# Antibody Fv design against a PadR family transcriptional regulator

The target is a PadR family transcriptional regulator from Bacillota, and the binder is an antibody Fv. Residues are numbered sequentially along each chain shown, and H: and L: mark the binder's heavy and light chains.

Target sequence: MDGQMKKGVLELCILHEVAKKETYGYEILNTIGGVFPGMDRSTVYGVLRRLNADGSTEARMGSGESGGPQRRYYRITESGRAALRELTAEWNAILGAVRKLGIER

Starting binder sequence: VH: EVKLVESGGGLVQPGGSLKLSCATSGFTVYNHKMYWVRQNSEKRLEWVAFILAGENIKFYADIVKGRFTISRDNAKNTLYLQMSRLKSEDTAMYYCTRIVKFPLSFLIYSYALADWGQGTLVTVSA VL: DIQMTQTTSSLSASLGDRVTISCRASQDIDNYLNWYQQKPDGTVKLLIFYASNLHSGVPSRFSGSGSGTDYSLTISNLEQEDIATYFCQQDYSRSWTFGGGTKLEIL

The two are predicted to dock like this:
């Protein structure tokens, strides 16, 4: 999978994960690494950085409920939910098209 | 053919109000991200406000927040910028623009201001 | 905000020349950089998107290059119609910012 295609899939996946709950970068890295073995760490953080810069997420500093180390937490914004809806719709349109051609089997 | 025509500019005193209109044709305004961009007397371009495609989600530059409101009338295919409490720093040529989404790769896009109107001049002067 | 700097505000060249206009971002913008042409009458059009992609209808004598913080617009074989001011603009962040512009004059 070429590097640009990985970024598009990552944007969808990261927005989806941040929409579930407020989370931090290392947790996202672990989740993405478990699904996409060999995914480059710098690529994941690059996507996180861009999503924060373009306003799809907001960041805050905080610690866990039990007072662990300070971490940068991300939560999805209203703009981010709109982007997630758009990316999800495009993903589903592609899945629908390839299913009509019978590619899934 | 895509066309954007701004109107409603003019001379106004500080503290005054104006409503700019952007009549569009050749596309459905609801289906596109729409921007107001301004160019001041020093020829610097700066964004003012934008509204998302298919959503009533709006964003404003910090220097106009609370004073300007972007909106659209989908039946008239028209974008608006309501300006209030105008300051001399708001003096500029105001452009209505359409953001076009460019596919780069699977699920990856870039965005640019592909379509511009001719602009409407707002002058805020005592 | 990401600052976009075009250090050359004015540039003179002859018909048929090749010119390069520079644009620097205050941080890495990952090729999310667009170029616009503003004619003397105020008409603005898109030339280049995503650092190097030529917009539909733009002559092939225009090209864009660069990465990271440093970007360039190159115009080869200058023509009279290329008299304009050229602006770079980043779409990396939500607060889209423009360079100060480079005015091109033909001798």
């Amino acid at each position: 999978m070429d590097g640009q295609m990985k970024k598009g899939v990552l944007e969808l996946c990261i927005l989806h994960e941040v929409a579930k709950k407020e989370t931090y970068g290392y947790e996202i890295l672990n989740t993405i690494g478990g699904v996409f073995p060999g995914m480059d760490r710098s690529t994941v953080y690059g996507v996180l950085r861009r999503l924060n810069a373009d306003g799809s997420t907001e960041a805050r500093m905080g610690s866990g409920e039990s007072g662990g180390p300070q971490r940068r937490y991300y939560r999805i914004t209203e703009s981010g939910r709109a982007a997630l809806r758009e990316l999800t719709a495009e993903w589903n349109a592609i899945l629908g098209a390839v299913r009509k051609l019978g590619i899934e089997r | 053919e895509v066309k954007l025509v701004e109107s409603g500019g003019g001379l106004v005193q500080p503290g005054g109000s104006l409503k700019l209109s952007c009549a569009t044709s050749g596309f459905t305004v609801y289906n596109h991200k729409m921007y107001w961009v301004r160019q001041n007397s020093e020829k610097r371009l700066e964004w003012v406000a934008f509204i998302l495609a298919g959503e009533n989600i709006k964003f404003y530059a910090d220097i106009v927040k609370g004073r300007f409101t972007i909106s659209r009338d989908n039946a008239k295919n028209t974008l608006y910028l309501q300006m209030s409490r105008l300051k001399s720093e708001d003096t500029a040529m105001y452009y209505c623009t359409r953001i076009v989404k460019f596919p780069l790769s699977f699920l990856i896009y870039s965005y640019a201001l592909a379509d511009w109107g001719q602009g409407t001049l707002v002058t805020v002067s005592a | 905000d990401i600052q976009m700097t075009q250090t050359t505000s004015s540039l003179s060249a002859s018909l048929g020349d090749r010119v390069t206009i520079s644009c620097r971002a205050s941080q890495d913008i990952d090729n999310y950089l667009n170029w616009y042409q503003q004619k003397p009458d105020g008409t603005v059009k898109l030339l280049i998107f995503y650092a190097s992609n030529l917009h539909s209808g733009v002559p092939s004598r225009f090209s864009g290059s660069g990465s990271g913080t440093d970007y360039s617009l190159t115009i080869s074989n200058l023509e009279q119609e290329d008299i304009a001011t050229y602006f770079c603009q980043q779409d990396y962040s939500r607060s889209w910012t423009f360079g100060g512009g480079t005015k091109l004059e033909i001798l």

Every structure and every binding outcome described here is computed from modelled complexes of target and binder; none has been measured.

## H:Ser105Asn/H:Tyr109Ser

This design pairs two mutations in CDR-H3, H:Ser105Asn and H:Tyr109Ser, and ranks level with the parent sequence, which stays unchanged. H:Ser105 packs on target Gln4; H:Asn105 keeps that contact and adds a hydrogen bond to target Asp2. H:Tyr109 packs on and hydrogen-bonds to target Glu90, and H:Ser109 does neither. H:Leu107 now packs on Glu90 instead, which may help offset the loss.

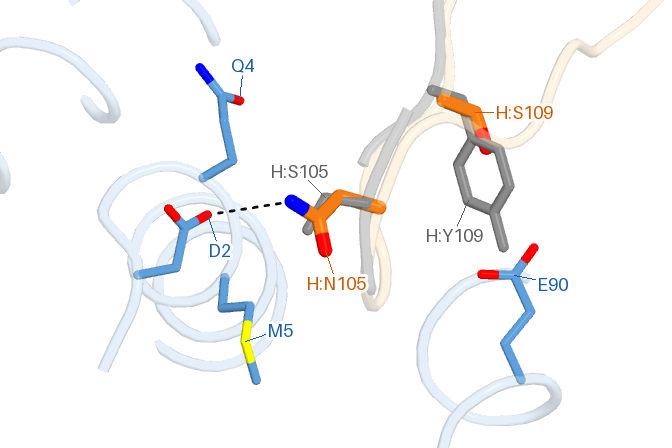
H:Ser105Asn and H:Tyr109Ser near target Asp2, Gln4, Met5 and Glu90, with old side chains gray, new ones orange and target residues blue. The close-ups each come from a single predicted structure, whose polar contacts are dashed; the text goes by what most predictions agree on, which may be fewer bonds.

## H:Glu55Gln/H:Lys101Gln

H:Glu55Gln in CDR-H2 and H:Lys101Gln in CDR-H3 together rank lower than the parent sequence, so neither is kept. H:Glu55 packs on target Ala82 and forms a salt bridge with target Arg85; H:Gln55 retains only a hydrogen bond to Arg85. H:Lys101 bridges target Glu86 and Glu90, while H:Gln101 has no steady contact. The likely reason is charge: neutral glutamine cannot form a salt bridge. The pair does not show which loss matters more.

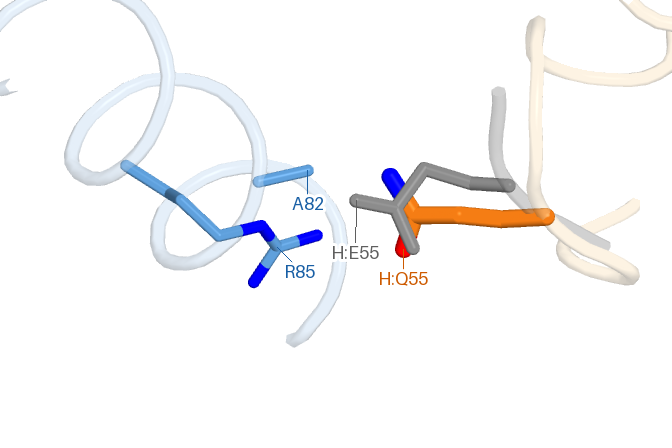
H:Glu55Gln beside target Ala82 and Arg85.

## L:Tyr32Asp

The single mutation L:Tyr32Asp, in CDR-L1, underperforms the parent sequence in silico and is dropped. L:Tyr32 lays its ring against target Arg50 and hydrogen-bonds to it. L:Asp32 replaces both with a salt bridge, and the backbone hydrogen bond from L:Asp91 to Arg50 disappears. Opposite charges suit each other here, but apparently do not make up for the lost aromatic packing.

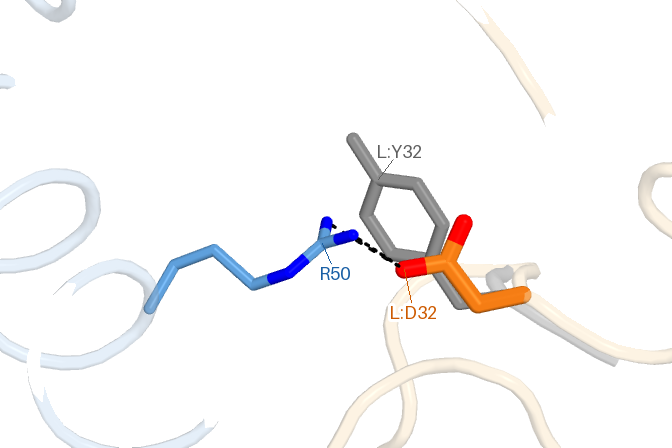
L:Tyr32Asp facing target Arg50.

## H:Ile57Arg

H:Ile57Arg, in CDR-H2, ranks far lower than the parent sequence and is not carried forward. H:Ile57 packs on target Glu78. The model cannot place H:Arg57 reliably, so no contact can be credited to it, even with an acidic residue close by. A plausible reading is that this spot suits a compact hydrophobic side chain better than a long charged one.

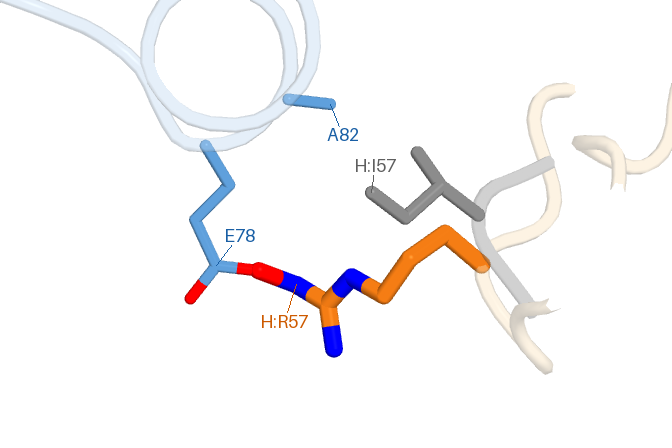
H:Ile57Arg near target Glu78 and Ala82.

## H:Phe59Tyr/H:Tyr109Phe

Swapping a hydroxyl onto one ring and off another, H:Phe59Tyr in CDR-H2 and H:Tyr109Phe in CDR-H3 leave the prediction essentially unchanged, and the parent sequence stands. H:Tyr59 still packs on target Ser79 and adds a hydrogen bond to it. H:Phe109 still packs on target Glu90 but loses its hydrogen bond. These polar changes may simply offset each other; H:Leu107 also gains packing on Glu90, and H:Ile108 on target Gln4.

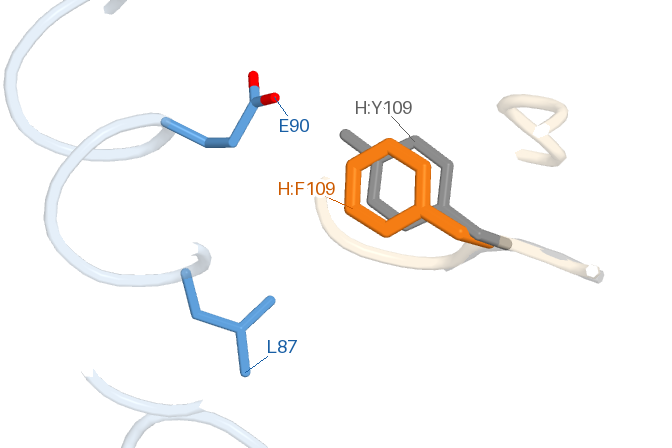
H:Tyr109Phe near target Leu87 and Glu90.

## H:Phe106Arg

H:Phe106Arg, in CDR-H3, comes out far behind the parent sequence in the prediction and is rejected. H:Phe106 packs on target Met5, Val9, Trp91 and Ile94, a markedly hydrophobic group. H:Arg106 has no dependable placement among them. The probable cause is polarity: a charged side chain is a poor substitute for a ring on a greasy surface.

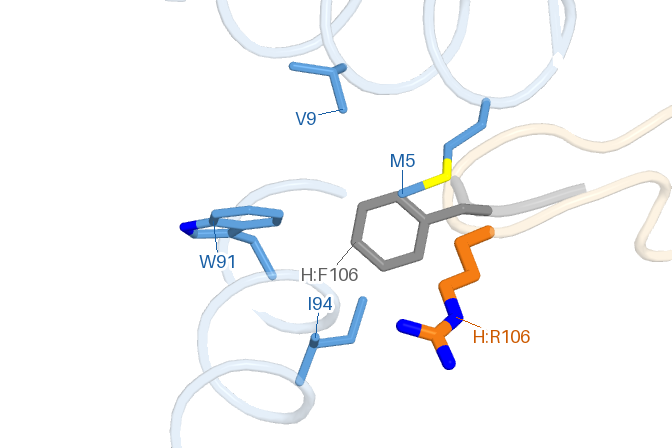
H:Phe106Arg against target Met5, Val9, Trp91 and Ile94.

## H:Leu104Ile/L:Asp91Ser

H:Leu104Ile in CDR-H3 and L:Asp91Ser in CDR-L3 together outperform the parent sequence in silico, and both are carried forward. The contacts do not explain why. Residue H:104 has no steady target contact before or after. L:Asp91 makes a backbone hydrogen bond to target Arg50, which L:Ser91 reduces to a glancing touch, and H:Glu55 no longer packs on target Ala82. The gain belongs to the pair, with no way to divide it.

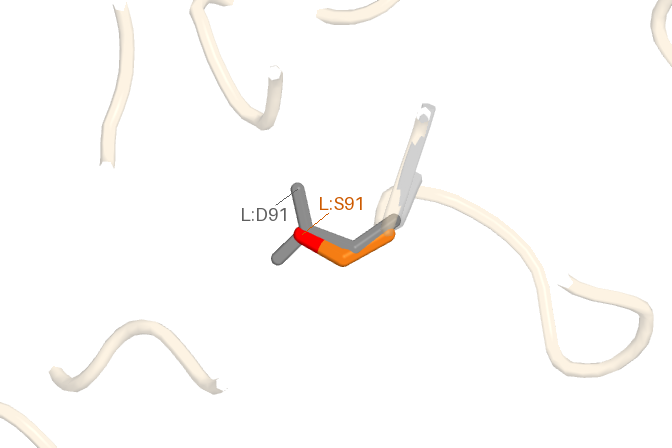
L:Asp91Ser, with no target residue close enough to be drawn.

## H:Ser105Asp/H:Leu107Trp

With H:Ser105Asp and H:Leu107Trp, both in CDR-H3, the design ranks lower than the parent sequence, which is retained. H:Asp105 loses the packing on target Gln4. H:Trp107 gives up target Leu87 but reaches Val9, Trp91 and Ile94, just where H:Phe106 loses contact. The bulkier ring thus seems to displace a neighbour rather than add new surface, though H:Ser105Asp may share the blame.

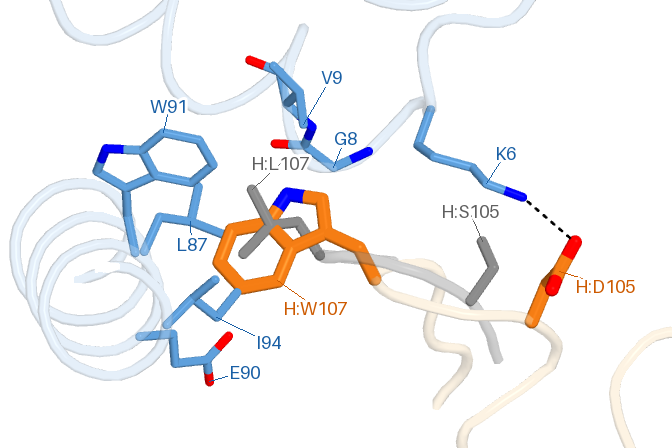
H:Leu107Trp and H:Ser105Asp near target Lys6, Gly8, Val9, Leu87, Glu90, Trp91 and Ile94.

## H:Phe106Val/H:Leu107Ser

Two neighbouring CDR-H3 side chains shrink in H:Phe106Val/H:Leu107Ser, and the design falls far behind the parent sequence, which remains in place. H:Val106 only grazes target Gly8, Val9 and Trp91, where H:Phe106 packed firmly on Met5, Val9, Trp91 and Ile94. H:Ser107 keeps Gly8 but loses Leu87 and Glu90. Lost hydrophobic bulk is the likely cause, although the pair cannot say which position costs more.

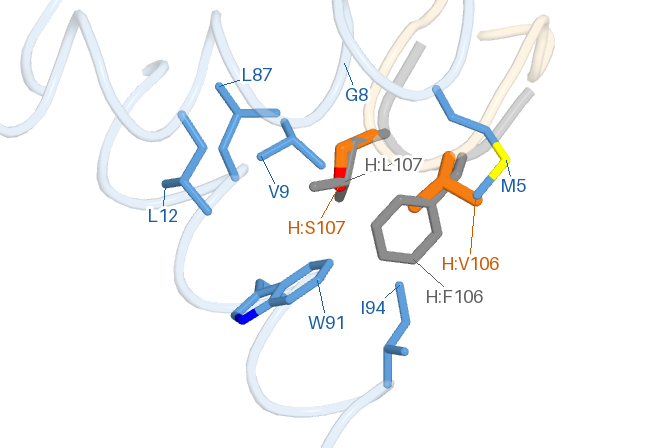
H:Leu107Ser and H:Phe106Val near target Met5, Gly8, Val9, Leu12, Leu87, Trp91 and Ile94.

## H:Ile57Leu/H:Ile99Ala

H:Ile57Leu in CDR-H2 and H:Ile99Ala in CDR-H3 come out ahead of the parent sequence in the prediction, and both join it. H:Leu57 keeps the packing on target Glu78 and extends it to Ser79. Residue H:99 has no steady target contact in either form. Nearby, H:Leu52 gains packing on Ser79 and H:Glu55 regains Ala82. Broader CDR-H2 packing may contribute, but the two mutations are not separated here.

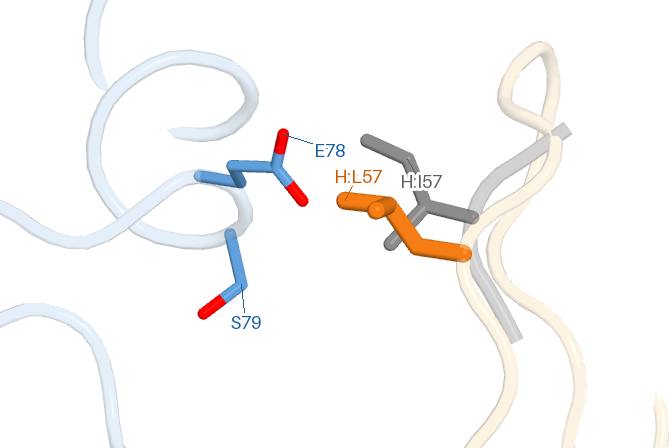
H:Ile57Leu beside target Glu78 and Ser79.

## H:Ser105Thr/L:Tyr92His

H:Ser105Thr in CDR-H3 and L:Tyr92His in CDR-L3 rank far lower together than the parent sequence, and neither is adopted. H:Thr105 packs on target Gln4 more firmly than H:Ser105 does. L:His92 still packs on target Arg50, but loses the backbone hydrogen bond to it and the packing on Ala53. H:Leu57 also loses Ser79. The smaller ring at L:92 may be part of the cause, but the pair leaves this open.

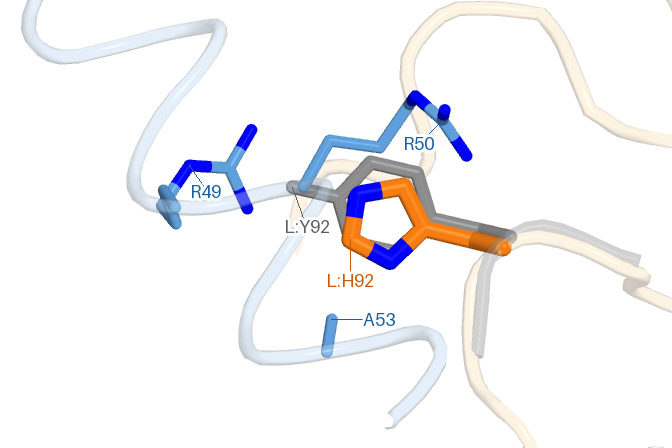
L:Tyr92His near target Arg49, Arg50 and Ala53.

## H:Ile108Leu

H:Ile108Leu, a lone mutation in CDR-H3, ranks higher than the parent sequence and is carried forward. H:Ile108 packs on target Lys7 and Gly8; H:Leu108 holds both and adds Gln4. Around it, the H:Ser105 side chain hydrogen-bonds to the backbone of Met5, and H:Leu107 reaches Leu12. The two side chains are equally hydrophobic in character and differ in shape, so a better fit is the likely source of the gain.

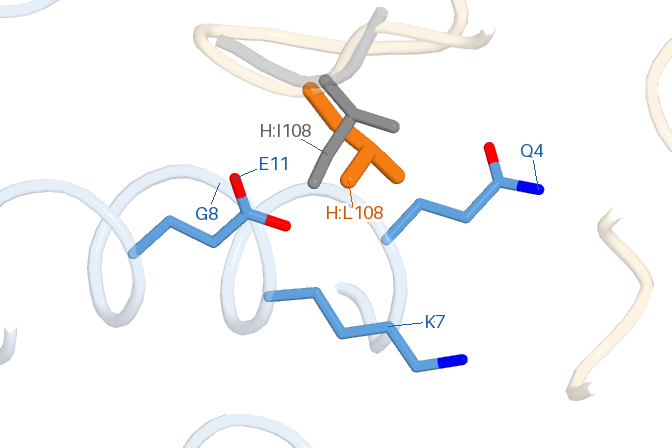
H:Ile108Leu near target Gln4, Lys7, Gly8 and Glu11.

## H:Leu107Arg/L:Tyr32His

H:Leu107Arg in CDR-H3, joined with L:Tyr32His in CDR-L1, underperforms the parent sequence, which is left as it was. H:Arg107 gains a salt bridge with target Glu90, but loses packing on Leu12 and Leu87. H:Leu108 also loses Lys7 and Gly8, and H:Ser105 its hydrogen bond to Met5. L:His32 keeps both the packing and the hydrogen bond to Arg50. Charge at H:107 probably costs more hydrophobic contact than it repays, though L:Tyr32His is not cleared.

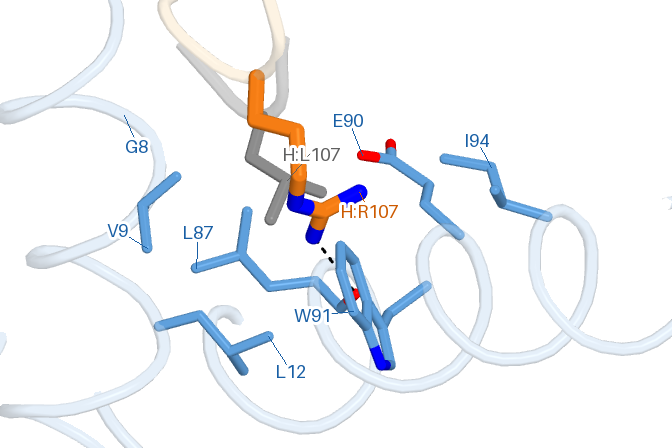
H:Leu107Arg near target Gly8, Val9, Leu12, Leu87, Glu90, Trp91 and Ile94.

## H:Leu57Ile

Returning CDR-H2 to its original residue, H:Leu57Ile makes no real difference to the ranking, and the parent sequence keeps leucine. H:Ile57 still packs on target Glu78 but lets go of Ser79. Both side chains are aliphatic and similar in size, which may be why the swap is tolerated. The Ser79 contact therefore looks dispensable in this background.

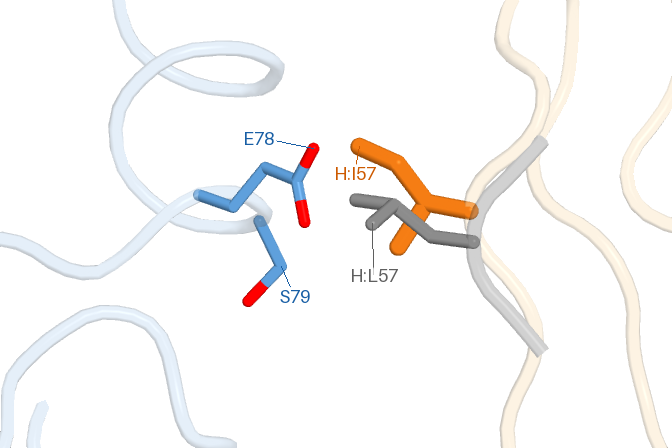
H:Leu57Ile beside target Glu78 and Ser79.

## H:Phe106Ile/L:Tyr50Asn

H:Phe106Ile in CDR-H3 and L:Tyr50Asn in CDR-L2 match the parent sequence in the prediction without displacing it. H:Ile106 keeps target Met5 and Ile94 but gives up Val9 and Trp91. L:Tyr50 only brushes target Gln4 and Lys7, so L:Asn50 has little contact to lose. Isoleucine presumably keeps enough hydrophobic bulk to hold the site without an aromatic ring.

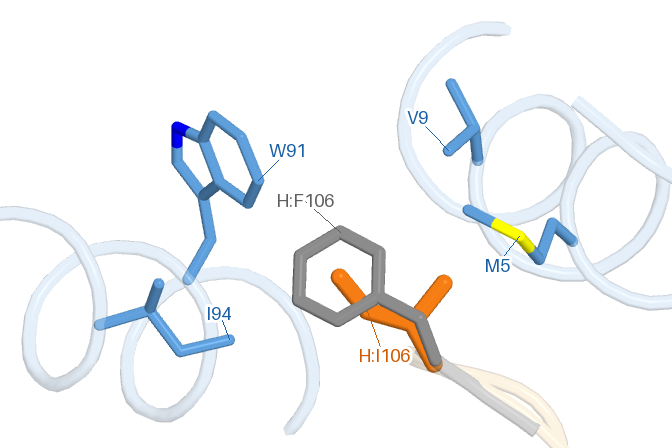
H:Phe106Ile near target Met5, Val9, Trp91 and Ile94.

## H:Tyr109Ser

Tested alone, H:Tyr109Ser in CDR-H3 leaves the design on a par with the parent sequence, which is kept. H:Tyr109 packs on target Leu87 and Glu90 and hydrogen-bonds to Glu90; H:Ser109 has no steady contact. H:Leu108 also loses Gly8, while H:Leu107 gains Val9. That gain may partly compensate, and the tyrosine's contacts seem to add little to the prediction.

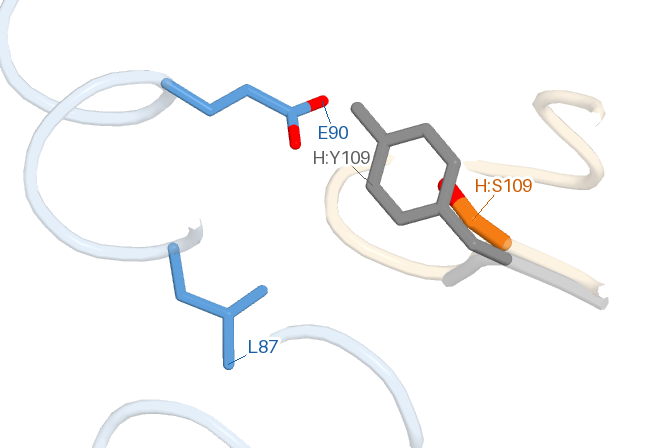
H:Tyr109Ser near target Leu87 and Glu90.

## The overall best design

The best design carries H:Ile57Leu, H:Ile99Ala, H:Leu104Ile, H:Ile108Leu and L:Asp91Ser, and ranks far higher than the starting sequence.

Best binder sequence: VH: EVKLVESGGGLVQPGGSLKLSCATSGFTVYNHKMYWVRQNSEKRLEWVAFILAGENLKFYADIVKGRFTISRDNAKNTLYLQMSRLKSEDTAMYYCTRAVKFPISFLLYSYALADWGQGTLVTVSA VL: DIQMTQTTSSLSASLGDRVTISCRASQDIDNYLNWYQQKPDGTVKLLIFYASNLHSGVPSRFSGSGSGTDYSLTISNLEQEDIATYFCQQSYSRSWTFGGGTKLEIL

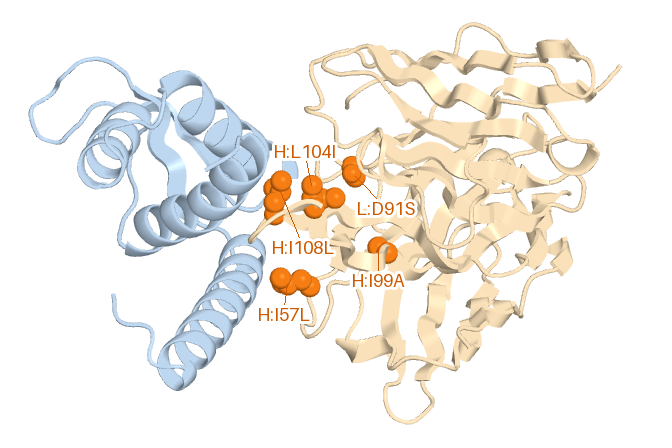
The whole complex, with the target pale blue, the binder pale orange and the side chains that differ from the start shown as orange spheres.

## What this target wants from a binder

The predictions favor a hydrophobic CDR-H3 tip. H:106 needs a bulky hydrophobic side chain: phenylalanine and isoleucine both serve, while arginine fails badly. Leucine is the best-supported choice at H:107, since tryptophan, serine and arginine all rank lower, though each was tested beside another mutation. At H:108, leucine is favored over isoleucine.

In CDR-H2, H:57 accepts leucine or isoleucine but not arginine. Charge belongs at the rim: H:Glu55 faces Arg85 and H:Lys101 faces Glu86, and neutralizing both together is unfavorable.

On the light chain, the predictions favor tyrosine at L:32 against Arg50; aspartate is worse despite its salt bridge. Keeping L:Tyr92 is prudent, as histidine appears only in a failing pair. H:109 is tolerant, and its contacts are a poor guide to ranking.

What to avoid is charge in the hydrophobic patch around Met5, Val9, Trp91 and Ile94, and the loss of bulk at H:106 and H:107 together. Positions without target contact still deserve attention: H:99, H:104 and L:91 changed only within pairs that ranked higher, for reasons the contacts do not reveal.